# Nanobody mutations against a Pinibacter DUF7674 protein

The target is a DUF7674 domain-containing protein from Pinibacter, possibly a single domain of it: MITSKEANGLLLKSIPKITIKENGIEDAMLAFATYTRQSAQDCDISRIKKCMSVAQELYANGDAELKTLIERVYIPALKQAINRNCAEARLLQIYIPVGLYQLYVMQGFSRD

The starting binder is a 112-residue nanobody: EVQLVESGGGLVQAGGSLRLSCVASGITSPLFFMAWYRQPPGNERDWVATILDDHTRYADSVKGRFTVSRDNAKNTLYLQMNSLEPEDTATYYCWDDDREIWGQGTLVTVSS

The site is mostly helical, running from around target Arg90 past Ile94 and Tyr101 to a loop carrying Phe109. The nanobody meets it with all three CDRs and part of its framework. Numbering is sequential along each chain, not by an antibody scheme.

Every structure here is computed, and every binding outcome is inferred from those structures, not measured. Each candidate carries binder mutations made on the template, the best design so far.

## p.Arg57Tyr

With p.Arg57Tyr, the binder may well bind less avidly, going by the prediction. Arg57, in CDR2, hydrogen-bonds to the target backbone at Ile94 and Ile96 and lies against target Tyr101. Tyrosine swaps a flexible, charged chain for a rigid ring with a hydroxyl tip. The candidate has no reliable pose, so which difference matters is unclear.

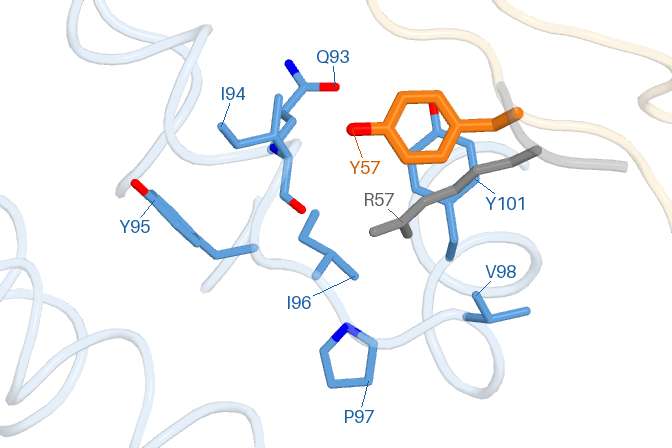
Binder p.Arg57Tyr near target Ile94, Ile96 and Tyr101, with the old side chain gray, the new one orange and target residues blue. In every panel, a dashed line is a polar contact in that particular model; the discussion ignores those that don't recur across predictions.

## p.Phe33Leu and p.Arg57Tyr

This pair yields a looser predicted binder. Phe33, in CDR1, rests on target Gln93, and leucine is a smaller hydrophobe. Again no dependable complex emerges. Tyr57 does that by itself, so we learn only that Leu33 does not rescue it.

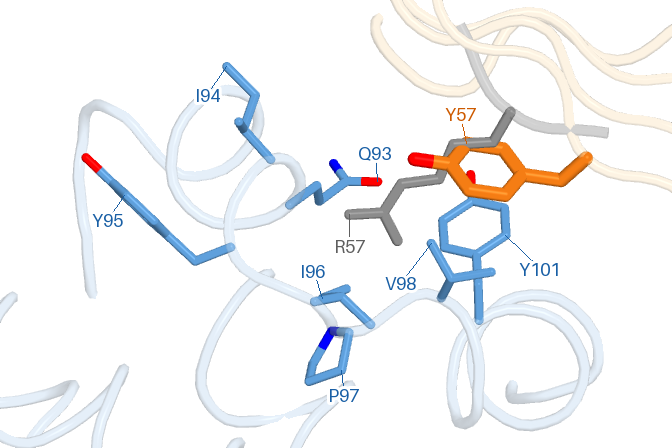
Binder p.Arg57Tyr beside target Ile94, Ile96 and Tyr101.

## p.Phe33Leu and p.His55Thr

Together these probably make no difference to modelled binding. Leu33 still contacts target Gln93, and Thr55 in CDR2 takes over the histidine's contact with target Ile94. Framework Glu44 loses touch with target Ser110. Neither ring seems essential, but the starting design remains the template.

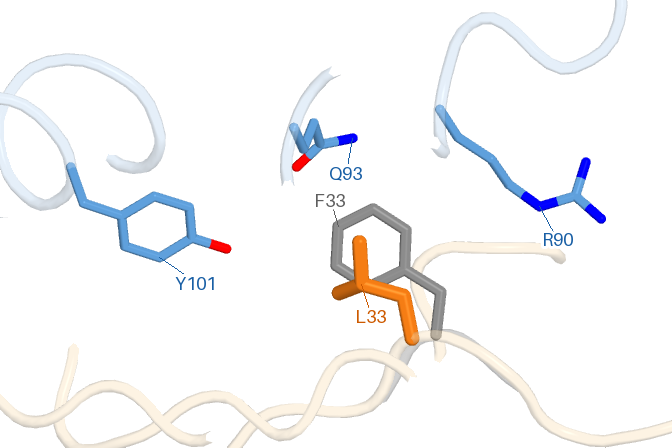
Binder p.Phe33Leu with target Arg90, Gln93 and Tyr101.

## p.Thr50Ile

The prediction for p.Thr50Ile: a worse binder. Thr50, in CDR2, both touches and hydrogen-bonds to target Tyr101. Isoleucine is bulkier and has no hydroxyl, and the candidate finds no convincing pose. A small polar side chain may simply fit better beside that ring.

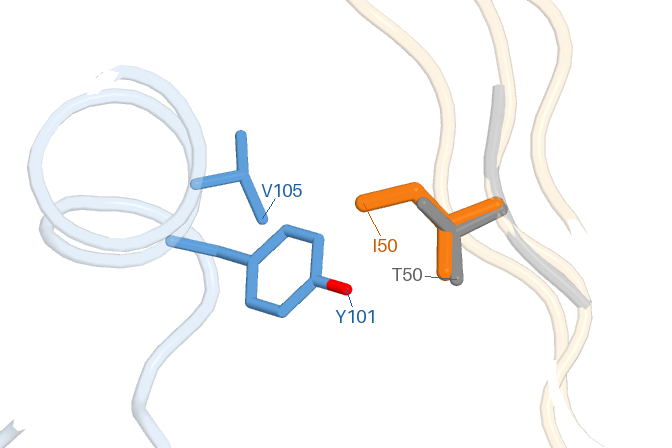
Binder p.Thr50Ile, laid onto the earlier design's pose, near target Tyr101 and Val105.

## p.Asp98Gln

With p.Asp98Gln, the binder is expected to bind about as before. Asp98, in CDR3, forms a salt bridge with target Arg90, which the neutral glutamine only grazes. Meanwhile binder Glu100 reaches Arg90 and binder Arg45 meets target Phe109, though Glu44 leaves target Ser110. The new contacts may offset the lost bridge. The template stays.

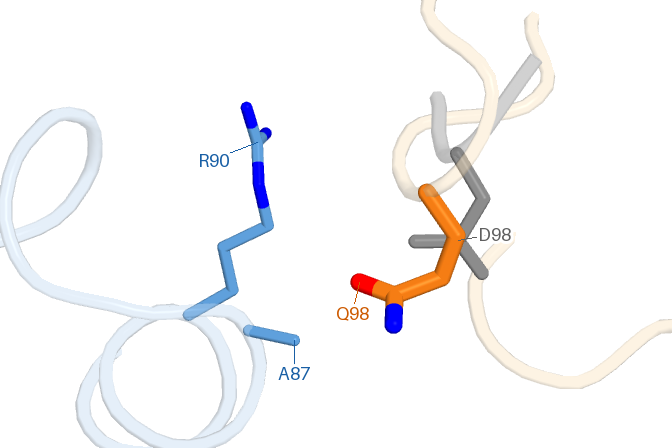
Binder p.Asp98Gln with target Ala87 and Arg90.

## p.Asp97Ala

Applied to this binder, p.Asp97Ala gives looser predicted binding. Asp97, in CDR3, holds target Arg90 through a salt bridge and a backbone hydrogen bond. Alanine has no polar side chain to offer, and the pose becomes uncertain. That suggests this position needs some polar group.

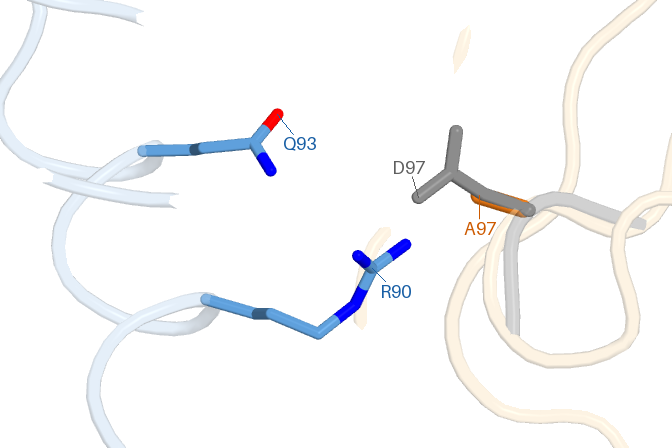
Binder p.Asp97Ala, laid onto the earlier design's pose, near target Arg90 and Gln93.

## p.His55Lys and p.Arg57Leu

These two probably impair binding in the model. Lysine replaces the ring lying on target Ile94, while leucine cannot make Arg57's side-chain hydrogen bonds to the target backbone. With two changes and no trustworthy pose, the blame cannot be assigned.

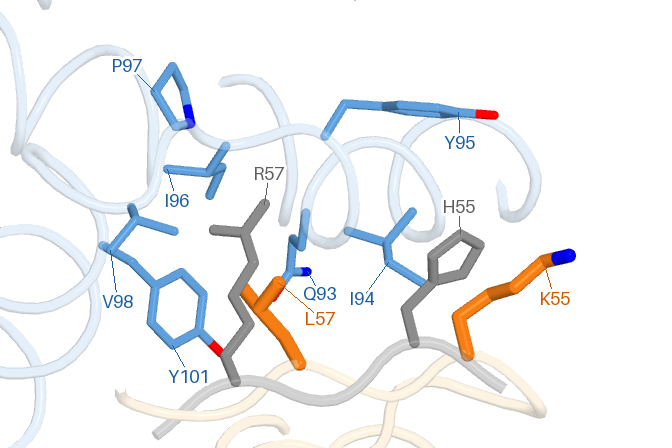
Binder p.Arg57Leu and p.His55Lys around target Ile94, Ile96 and Tyr101.

## p.Phe33Glu

The computed verdict on p.Phe33Glu: a better binder. Where phenylalanine merely rests on target Gln93, glutamate hydrogen-bonds to it and also lies against target Arg90, forming a salt bridge. Both neighbours are polar, so a carboxylate plausibly suits them better than a hydrophobe.

The rest of the interface adjusts. Binder Tyr37 picks up target Met106, binder Asp46 hydrogen-bonds to target Gln102, and binder Leu52 shifts from target Ile94 to Gln93. Thr50's bond to target Tyr101 and Glu44's contact with target Ser110 both go. Glu33 is carried forward in the new template.

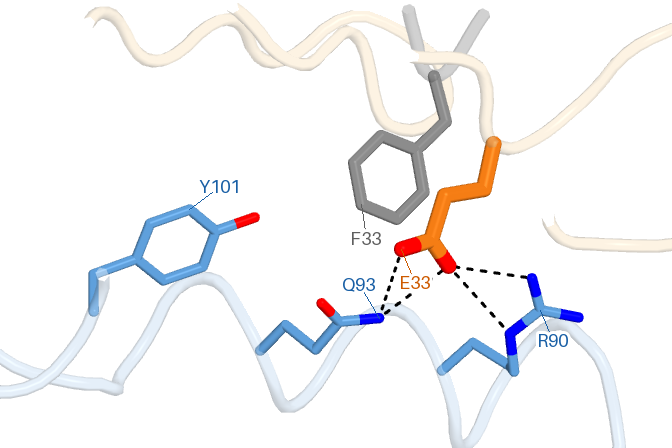
Binder p.Phe33Glu with target Arg90, Gln93 and Tyr101.

## p.Arg57Tyr on the Glu33 template

With p.Arg57Tyr, the binder is predicted to bind far less avidly. Arg57 still bonds to the backbone of target Ile94 and Ile96 in this template, and tyrosine again leaves no reliable complex. Glu33 does not make up for it.

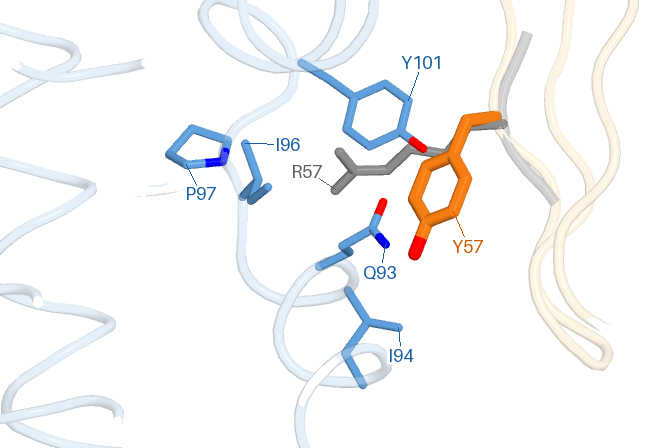
Binder p.Arg57Tyr near target Ile94, Ile96 and Tyr101.

## p.Thr50Leu

Applied here, p.Thr50Leu yields a much looser predicted binder, with no settled pose. Thr50 now only brushes target Tyr101, so a lost hydrogen bond to the target cannot be the explanation. Since isoleucine also fares badly, I suspect a larger hydrophobe crowds this spot or disturbs CDR2.

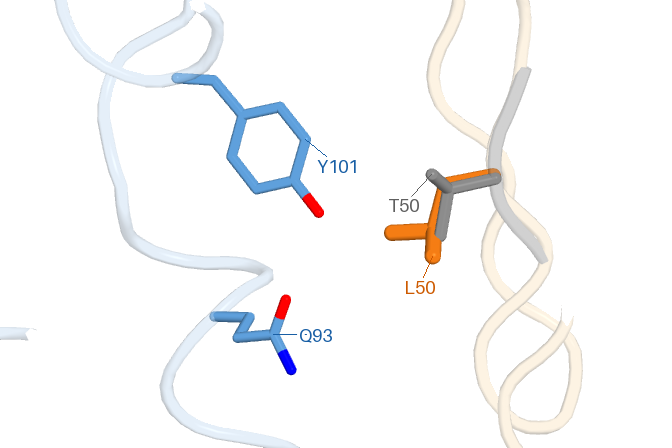
Binder p.Thr50Leu with target Gln93 and Tyr101.

## p.Arg57Phe and p.Glu100Gln

This pair probably improves modelled binding. Phe57 gives up the backbone hydrogen bonds and sits against target Ile94 and Tyr101, an aliphatic and aromatic patch that should suit a nonpolar ring. Position 100, in CDR3, has no steady target contact before or after, though the mutation removes a negative charge.

Neither mutation is tested alone, so the credit stays shared. Arginine's hydrogen bonds are evidently dispensable in this setting, and tyrosine's trouble may lie in its extra hydroxyl. Both mutations join the template.

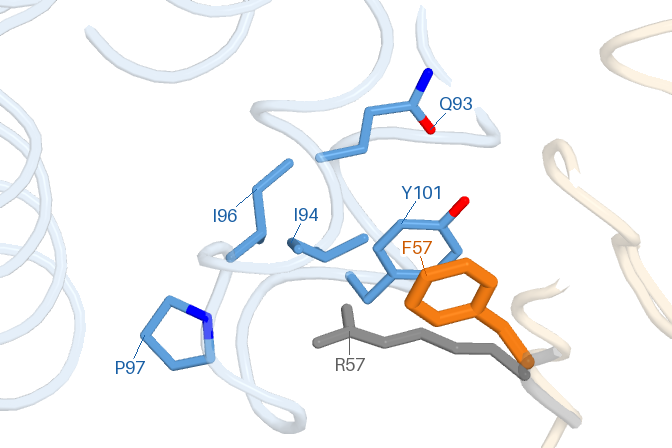
Binder p.Arg57Phe with target Ile94, Ile96 and Tyr101.

## p.Asp97Asn

The prediction for p.Asp97Asn: a far better binder. Asp97's salt bridge with target Arg90 gives way to a hydrogen bond from Asn97 to Asn83, in a target loop. Binder Phe32 also comes off Arg90.

Binder Glu33 and Asp98 both pair with that arginine, so a third carboxylate may be surplus and costly to bury. An amide keeps the size and polarity that alanine lacks while finding a different partner. Asn97 is carried forward.

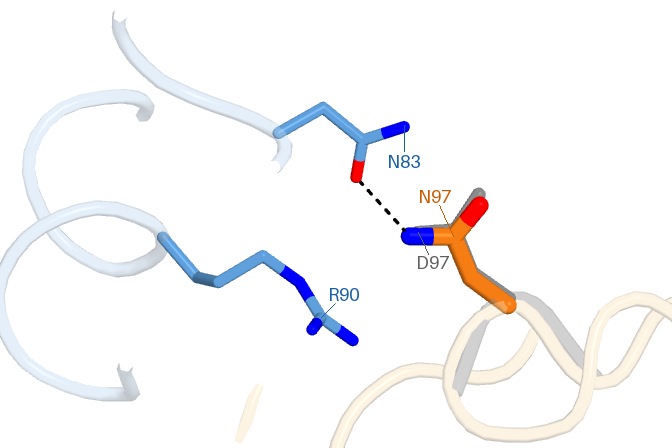
Binder p.Asp97Asn with target Asn83 and Arg90.

## p.Asp53Leu and p.Gln100Phe

With these two, the binder is expected to bind far less avidly. Leu53, in CDR2, lies against target Leu91, which the aspartate hardly reaches. Phe100 only skims target Asn83, as the glutamine does. Binder Phe32 returns to target Arg90, and binder Asp46 loses its hydrogen bond to target Gln102. These modest shifts do not readily explain so large a drop, but an added hydrophobic contact clearly guarantees nothing.

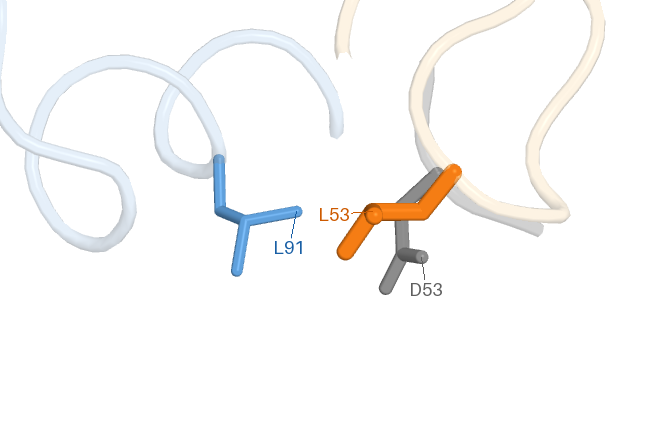
Binder p.Asp53Leu beside target Leu91.

## p.Phe57Met and p.Asp98Leu

This combination yields a much looser predicted binder. Met57 keeps target Tyr101 but loses Ile94, and Leu98 gives up the salt bridge to target Arg90 without any steady contact in return. Binder Tyr37's bond to the backbone of target Val105 also goes, along with Leu52's contact with target Arg90 and Asn97's bond to target Asn83. The loosening is widespread, and either mutation could be behind it.

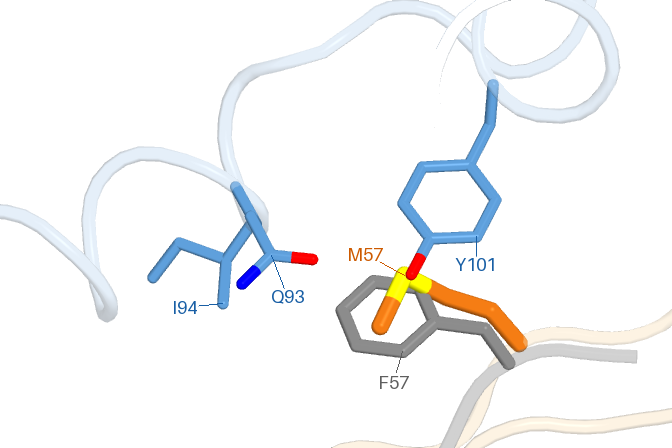
Binder p.Phe57Met with target Gln93, Ile94 and Tyr101.

## p.Asn97Ser

In the model, p.Asn97Ser probably impairs binding. Serine hydrogen-bonds to target Arg90 instead of Asn83, and binder Phe32 moves back onto Arg90. The shorter side chain may be unable to reach Asn83, which appears to be the more useful partner for this position.

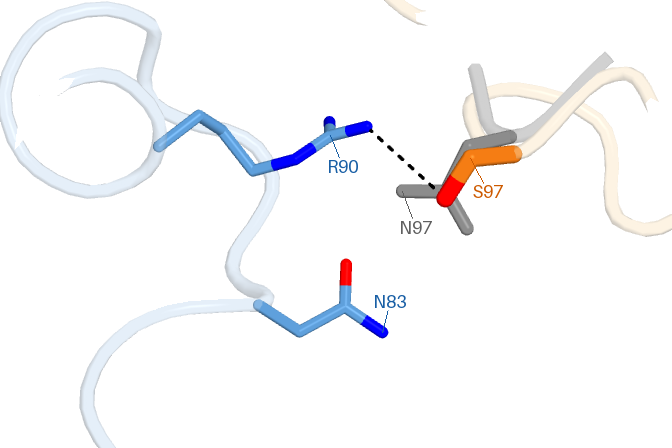
Binder p.Asn97Ser with target Asn83 and Arg90.

## p.Leu52Met and p.Phe57His

The computed result for this pair: a far worse binder. In the template, Leu52 nestles against target Arg90, Leu91 and Gln93, while Phe57 covers target Ile94 and Tyr101. Methionine is more flexible than leucine, and histidine is smaller and more polar than phenylalanine. Both could weaken CDR2's fit, but no credible pose survives to show how.

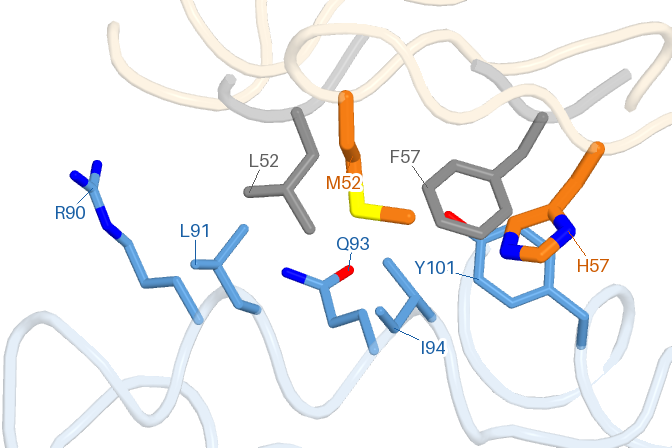
Binder p.Leu52Met and p.Phe57His among target Arg90, Leu91, Gln93, Ile94 and Tyr101.

## The resulting design and what the target wants

The best design carries p.Phe33Glu, p.Arg57Phe, p.Asp97Asn and p.Glu100Gln. It is predicted to bind far better than the start, with a confidently modelled interface.

Its sequence: EVQLVESGGGLVQAGGSLRLSCVASGITSPLFEMAWYRQPPGNERDWVATILDDHTFYADSVKGRFTVSRDNAKNTLYLQMNSLEPEDTATYYCWDNDRQIWGQGTLVTVSS

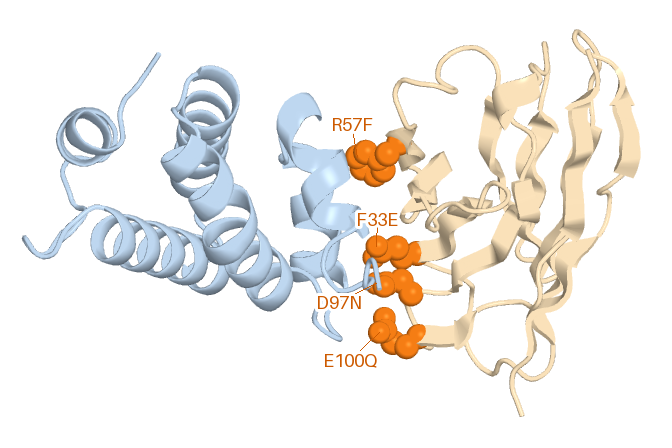
The whole final complex, with the target pale blue, the binder pale orange and the side chains that differ from the start as orange spheres.

At the polar end of the site, the predictions favor glutamate at binder position 33, bridging target Arg90 and Gln93, and asparagine at 97, reaching target Asn83. Asp98 supplies another salt bridge to Arg90, although glutamine is tolerated there in the starting design.

In the middle, they favor a nonpolar ring at binder position 57, over target Ile94 and Tyr101, with the caveat that Phe57 is only seen alongside Gln100. Binder Phe32 and Leu52 cover target Leu91, and Thr50 seems best left small. At the far end, binder Tyr37, Trp47, Trp95 and Trp102 between them cover target Tyr101, Val105, Met106 and Phe109, though none of these aromatics is tested by mutation.

The predictions argue against tyrosine at 57, larger hydrophobes at 50, and alanine or serine at 97. Leucine, methionine and histidine at 57, Met52, Leu53, Lys55, Leu98 and Phe100 appear only in losing pairs, so treat them as suspect but individually unproven.